Scientist: A tryptophan sits on one strand of this site, with a methionine on a loop nearby. The target is a HicB-like antitoxin domain protein from an unclassified Parcubacteria bacterium, and the binder is a nanobody, numbered sequentially along its chain.

Target: MTRNIKVNKKIKMEVETLYGTFQVILEPEPDMGGYMVTVPKRPDVISWGKTQAHARRMAKEAIECSVEGEMLITFEKEGIVTIKKQRLSLA

Starting nanobody: EVQLVESGGGLVQTGDSLRLSCAASGSTFPIQLMAWFRQAPGKQRELVARVDNEGDTDYADFAKVRFTISRDTAKQTVYLQMSSLRPEDTAVYYCAVLYLAFKYWGQGTQVTVSS

The two are predicted to dock like this:
């Protein structure tokens, strides 16, 4: 192999959410298209978006879901709430 | 580690239909993106179709009318329904997934369309 292949550049952006502003990293996916989404402060948040704008929306939603889930688990552990089997978004 | 098992390829006639399947195993979290690619001899591998974890689909231009991608989230399986097959569709078809920031490829299944 003697030819350089184009290097995909990571895109850093700040995403405002209900729970603060998070750094989000978008990495172009060379084969499948779109952007892989990761969040350094929330390693459990991994997503994908078709465009940069779509990836930004997916990041915001995934971060908020992750933060809200963590808060509910903490509240249940401390006896503040009881998590029912029903989906909480309808209650 | 995700493992991909493809099936459904074979030899068919022009105008026939064929359904490819790809089952993913070893994932404990949702798979972000599932896709089919194809590679004909001497050509670059090309995207045929993709489907994300919201069910939104995208197709290559050549596939928009004749091919349908779908997924069964409970089985972690992606399908490619191919109809009105032509000799130009002859290729090795590969399943691919994007899972936890890693890309996984299947071994490929041969589709041969005779005149």
């Amino acid at each position: 192999m003697t030819r350089n292949i184009k290097v995909n550049k990571k895109i850093k952006m700040e995403v405002e959410t209900l729970y603060g502003t998070f750094q989000v990293i978008l990495e172009p996916e060379p084969d499948m298209g779109g952007y892989m989404v990761t969040v350094p402060k929330r390693p459990d948040v991994i997503s994908w978006g078709k465009t940069q704008a779509h990836a930004r929306r997916m990041a915001k939603e995934a971060i908020e879901c992750s933060v809200e889930g963590e808060m509910l688990i903490t509240f249940e552990k401390e006896g503040i709430v009881t998590i029912k089997k029903q989906r909480l978004s309808l209650a | 580690e995700v493992q991909l098992v493809e099936s459904g390829g074979g030899l068919v006639q022009t105008g026939d239909s064929l359904r490819l399947s790809c089952a993913a195993s070893g994932s404990t979290f949702p798979i972000q993106l599932m896709a089919w690619f194809r590679q004909a001899p001497g050509k670059q591998r090309e995207l045929v179709a993709r489907v994300d974890n919201e069910g939104d689909t995208d197709y290559a231009d050549f596939a928009k009318v004749r091919f349908t991608i779908s997924r069964d989230t409970a089985k972690q399986t992606v399908y490619l329904q191919m109809s009105s097959l032509r000799p130009e569709d002859t290729a090795v078809y590969y399943c691919a997934v994007l899972y936890l920031a890693f890309k996984y490829w299947g071994q490929g299944t041969q589709v041969t369309v005779s005149s």

Colleague: Every structure here is computed, as is every verdict on whether binding rises, falls or holds; nothing is measured. Each round is compared with the baseline, the best design so far.

Scientist: The first round swaps Q32G and D58S. The binder's Q32, in CDR1, rests on target S47, and D58, in CDR2, forms a salt bridge with target K50. Is binding up, down or flat?

Colleague: Predicted down, with no reliable pose. Losing the packing or the charge pair could be responsible; the two aren't separated.

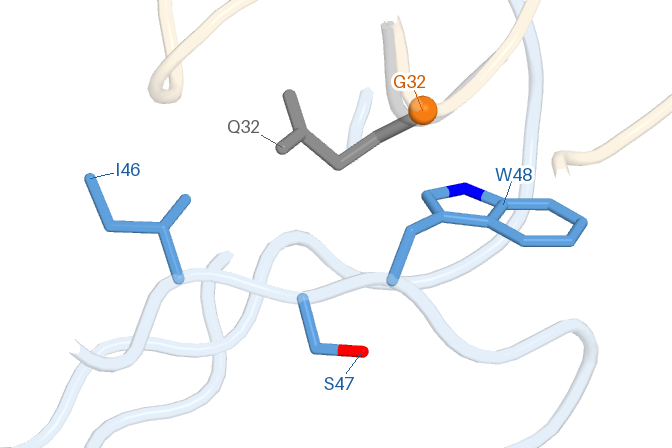
Q32G laid onto the earlier pose by target I46, S47 and W48, with the old side chain gray, the new orange and target residues blue. Here and below, any dashes link polar atoms that lie close in one sampled model; the text counts only contacts that most of the models share.

Scientist: L98, in CDR3, lies against target E29, M32, M36 and W48. Is L98V a better binder?

Colleague: No, it's predicted to be poorer, and its placement is uncertain. Valine is shorter and branches near the backbone, so it probably can't reach all four neighbors.

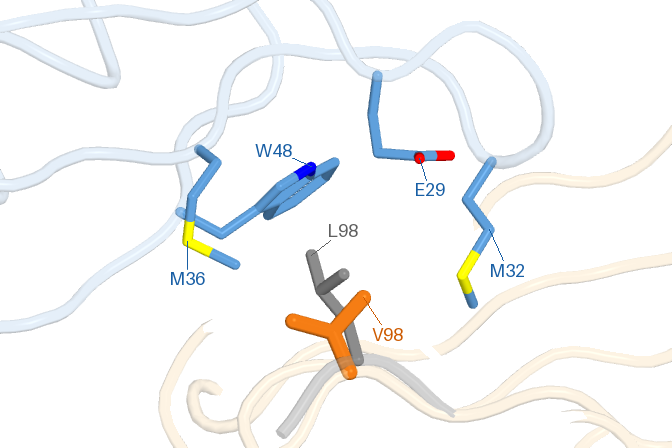
L98V laid onto the earlier pose, with target E29, M32, M36 and W48.

Scientist: L100, also in CDR3, leans on target I46. Does L100G reduce affinity?

Colleague: No, it raises the predicted affinity and becomes the baseline. Glycine only grazes target M36 and I46, but binder E54 gains a hydrogen bond to target H54, and binder D56 a salt bridge to K50. Removing bulk may let CDR2 settle closer.

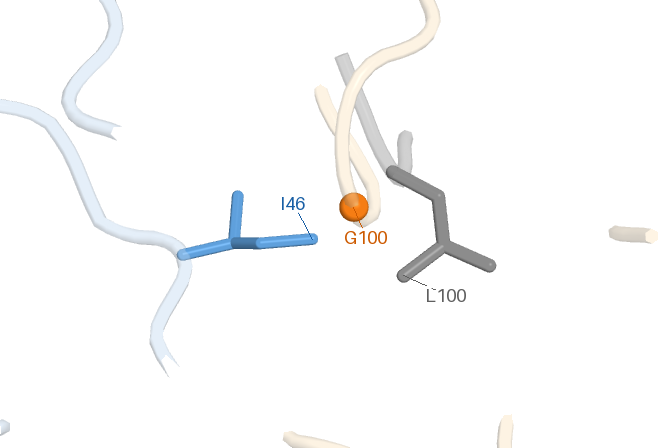
L100G beside target I46.

Scientist: L33, in CDR1, contacts target M32 and W48. Would L33S be preferred over the baseline?

Colleague: No, the baseline is expected to bind better. Serine just brushes M32, and although binder R50 now presses on M32, L98 loses target E29. A small polar group seems a poor partner for two greasy side chains.

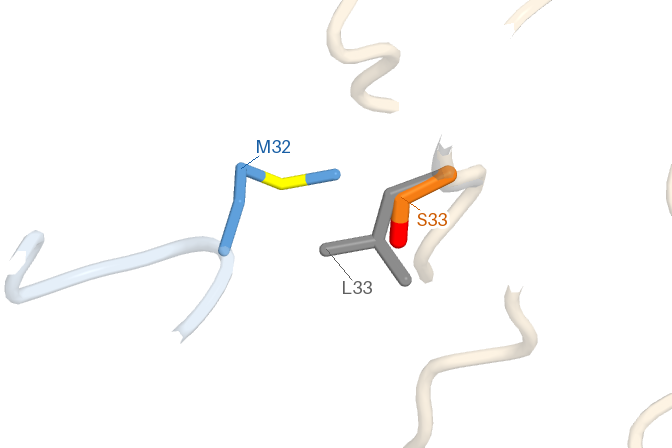
L33S by target M32, with the old binder laid onto the new pose.

Scientist: Now L33Y with L98I. Both leucines touch target M32 and W48, and L98 also meets E29 and M36. Up, down or flat?

Colleague: Far down in the prediction, with no trustworthy pose. Tyrosine may crowd the patch, or isoleucine's early branch may fit badly, as valine's seems to.

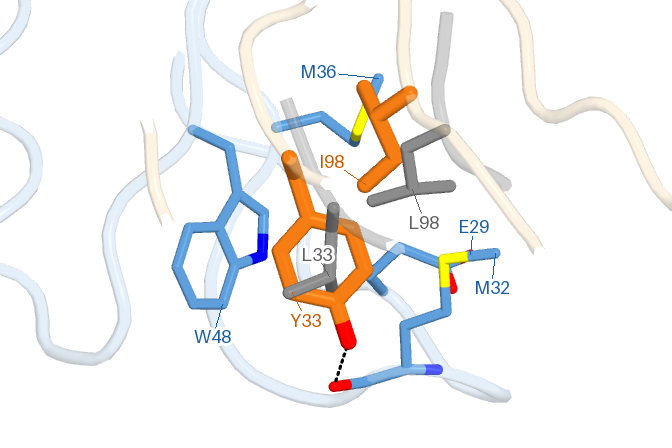
L33Y and L98I with target E29, M32, M36 and W48.

Scientist: Binder Q32 still rests on target S47. Does Q32L make a better binder?

Colleague: Yes, it's predicted to be better, and we keep it. Leucine spreads across target I46, S47 and W48. With hydrophobic residues flanking that serine, a nonpolar side chain plausibly suits the strand better than an amide.

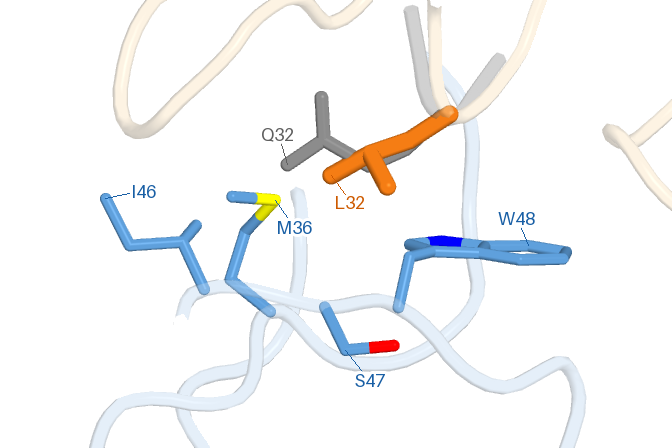
Q32L with target M36, I46, S47 and W48.

Scientist: Next come N53I in CDR2 and A101K in CDR3. N53 skims target M58, and A101 skims M36 and I46. Do they reduce affinity?

Colleague: No, modelled affinity rises, and both join the baseline. I53 still hardly meets M58, K101 lies against I46, presumably through its carbon chain, and binder E54 gains a salt bridge to target R57. This round alone can't credit either swap.

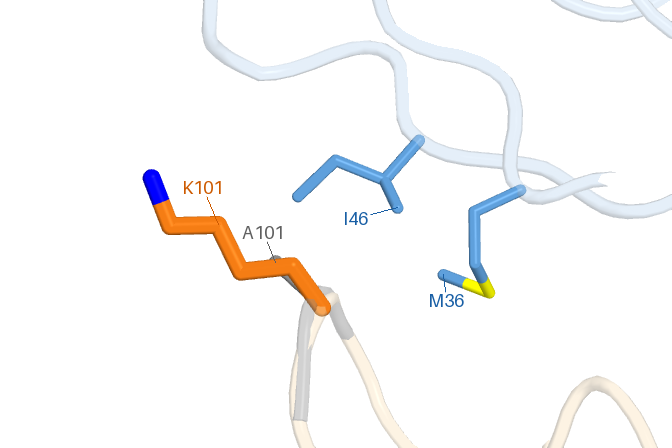
A101K near target M36 and I46.

Scientist: What about T57P in CDR2 with F102G in CDR3? Neither old residue keeps contact with the target. Would the variant be preferred?

Colleague: Yes, it's predicted to bind better, so both carry forward. Neither new residue makes lasting contact, while target M32 trades binder A96 for A35. Loop shape may matter, but the contacts don't explain the gain.

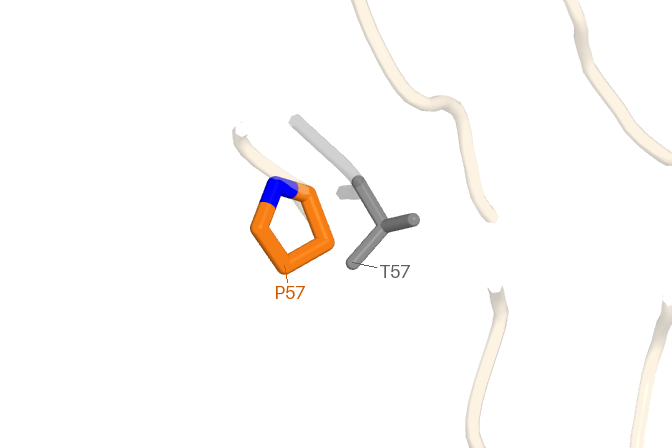
T57P, with no target residue close enough to draw.

Scientist: D52, in CDR2, sits against target W48. With D52E, is binding up, down or flat?

Colleague: Sharply down, as computed. Glutamate still touches W48, but binder E54 loses target H54 and M58, and A35 loses M32. The charge is unchanged, so the extra carbon probably nudges CDR2 away from the target's helix.

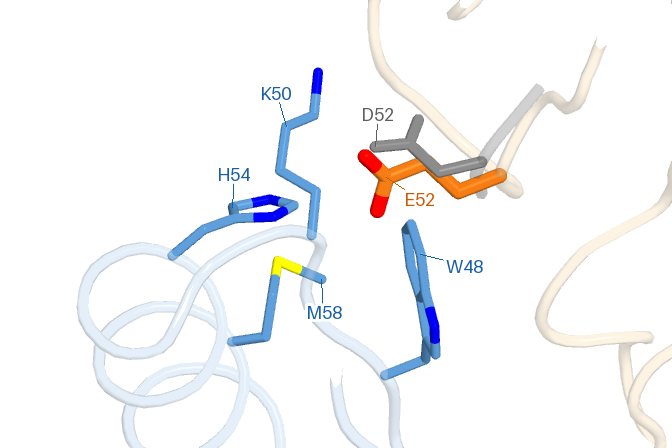
D52E with target W48, K50, H54 and M58.

Scientist: P30, in CDR1, has no lasting target contact. Is P30S a better binder?

Colleague: No, they're predicted to be on par, and proline stays. Serine doesn't engage the target either, and the loop apparently manages without the ring.

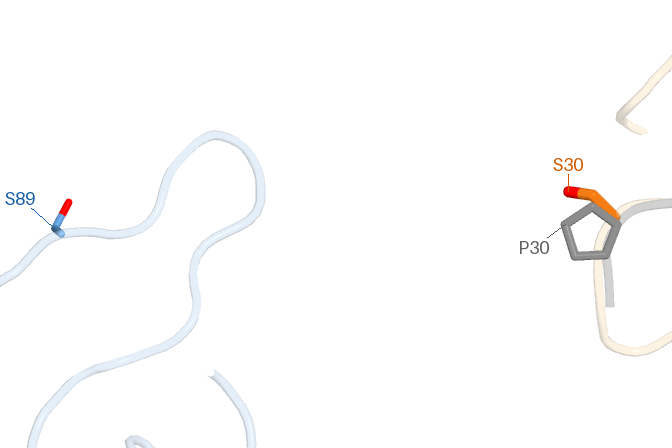
P30S with target S89.

Scientist: Take F29S, in CDR1, with G100L. F29 has no regular target partner, and G100 grazes M36 and I46. Does the pair reduce affinity?

Colleague: Yes, the predicted drop is large. S29 stays clear, while L100 regains I46 and binder K101 loses it. That fits the earlier cost of leucine here, though removing F29 could also unsettle CDR1.

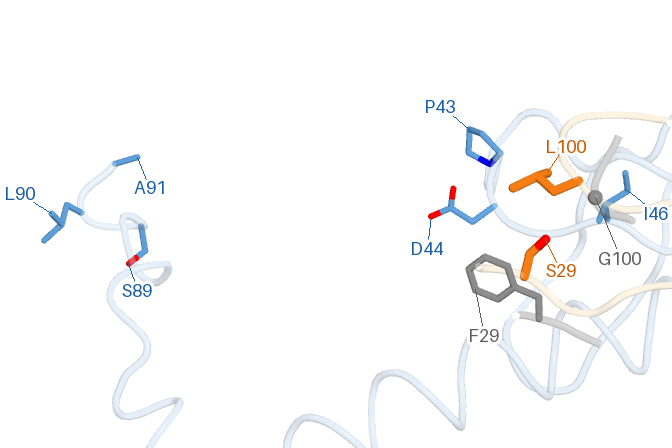
G100L and F29S with target P43, D44, I46, S89, L90 and A91.

Scientist: V97, in CDR3, only brushes target M32. Would V97M be preferred?

Colleague: No; neither is expected to bind better, so valine remains. Methionine makes the same faint contact, suggesting that its extra length isn't directed at the target.

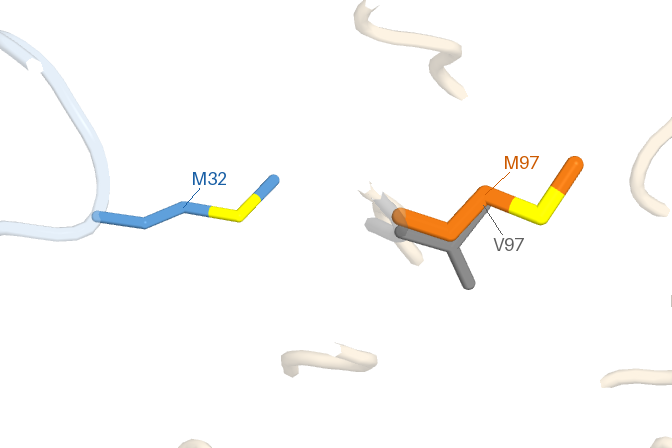
V97M beside target M32.

Scientist: Then V97G with K103Y, both in CDR3. V97 brushes target M32; K103 forms salt bridges with E29 and D31 and presses against D31 and M32. Up, down or flat?

Colleague: Predicted far down, without a dependable pose. Tyrosine can't supply a positive charge to those two acids, and glycine may loosen the loop's base. Either could account for it.

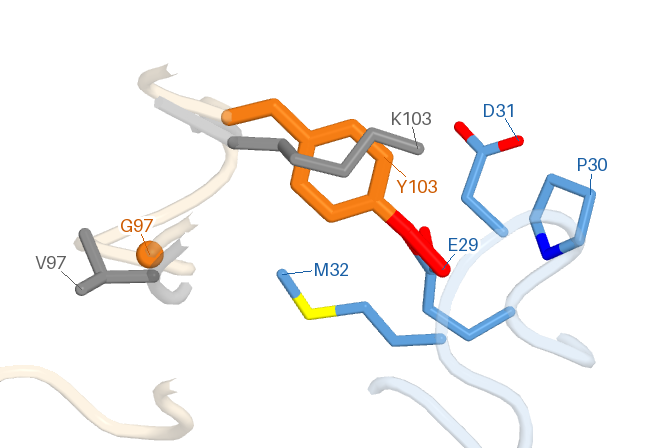
K103Y and V97G with target E29, P30, D31 and M32.

Scientist: Back to binder L33, against target M32 and W48. Is L33P a better binder?

Colleague: No, it's modelled as much poorer. Proline touches both residues, so the contacts alone don't explain it. It lacks a backbone NH and may distort the chain. Taken with serine and tyrosine, this suggests the position needs leucine's shape and an ordinary backbone.

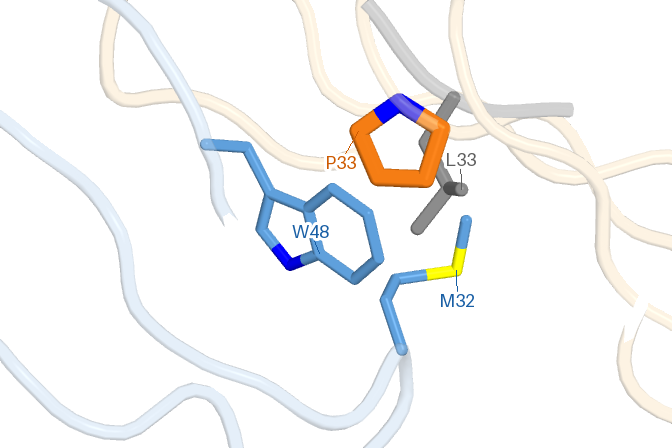
L33P with target M32 and W48.

Scientist: Binder K101 lies on target I46. Does reverting it with K101A reduce affinity?

Colleague: No, predicted affinity stays about the same, and the baseline keeps lysine. Alanine scarcely reaches I46, so that contact seems dispensable. This hints that N53I mattered in their shared round, though the baseline has changed since.

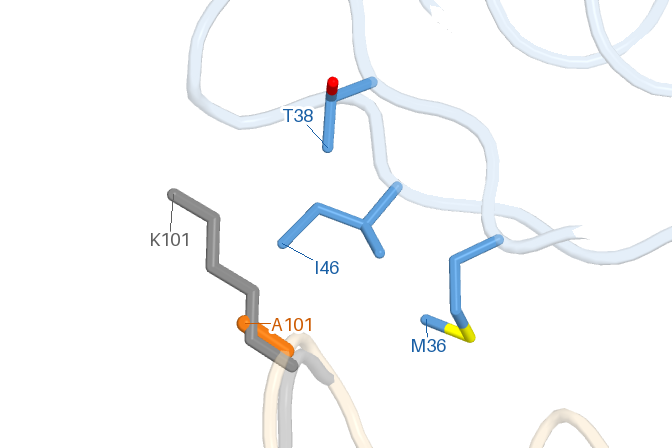
K101A with target M36, T38 and I46.

Scientist: Consider T28I, in CDR1, with G100Y. T28 holds no target contact, and G100 grazes M36 and I46. Would that variant be preferred?

Colleague: No, the baseline is predicted to bind better. I28 stays off the target and Y100 rests on I46. As with leucine, bulk there accompanies a poorer result, although T28I may contribute.

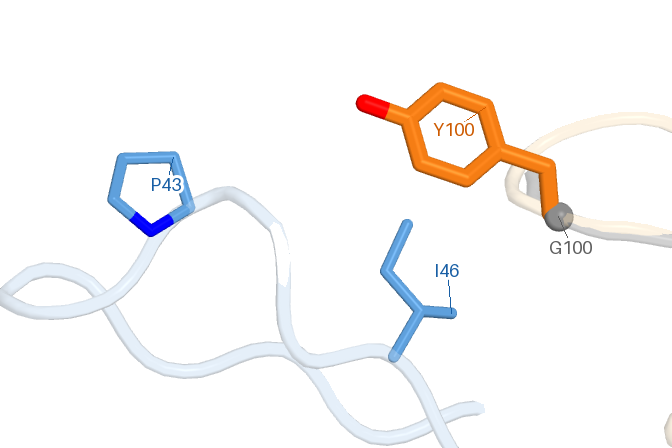
G100Y near target P43 and I46.

Scientist: Now A35E in CDR1 and D56R in CDR2. A35 nestles against target M32, and D56 pairs with K50. Up, down or flat?

Colleague: Steeply down in the prediction, with the pose unresolved. Glutamate would put a charge against methionine, and arginine would face a positive lysine. Both are plausible penalties, and neither is tested alone.

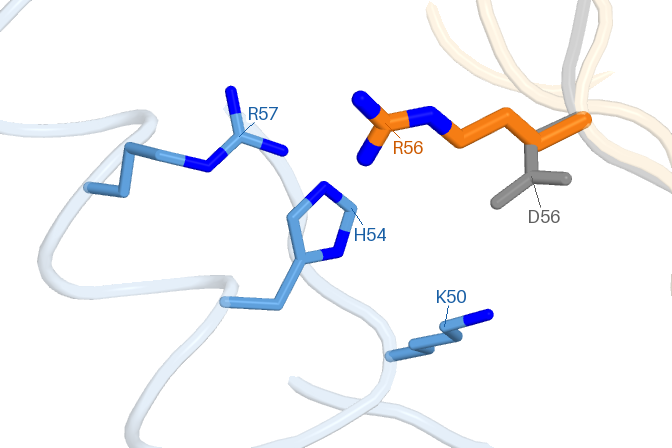
D56R laid onto the earlier pose, with target K50, H54 and R57.

Scientist: Which design comes out best overall?

Colleague: The one carrying Q32L, N53I, T57P, L100G, A101K and F102G. It's predicted to bind far better than the start, with a confidently modelled interface.

Its sequence: EVQLVESGGGLVQTGDSLRLSCAASGSTFPILLMAWFRQAPGKQRELVARVDIEGDPDYADFAKVRFTISRDTAKQTVYLQMSSLRPEDTAVYYCAVLYGKGKYWGQGTQVTVSS

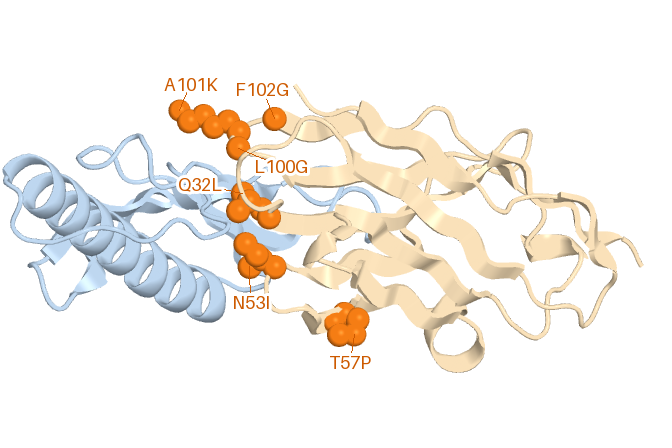
The whole final complex, target pale blue and binder pale orange, with side chains that differ from the start as orange spheres.

Scientist: So what does this target want from a binder?

Colleague: The predictions favor a closely fitted hydrophobic center. Binder L33 and L98 cover target M32 and W48, A35 and framework F37 help enclose M32, and L32 lies along I46 and S47. Binder R50 and the short D52 also meet W48, with R50 hydrogen bonding to M32's backbone.

Around that center, they favor complementary charges: binder K103 for target E29 and D31, D56 for K50, and E54 for H54 and R57, despite the nearby acid E61. Support for these comes from modelled contacts and paired swaps rather than isolated tests.

They favor glycine at binder position 100, and tolerate serine at 30, methionine at 97 and alanine at 101. They argue against replacing L33 or L98, lengthening D52, adding bulk at 100 and, less certainly, placing charge at 35 or breaking the salt bridges.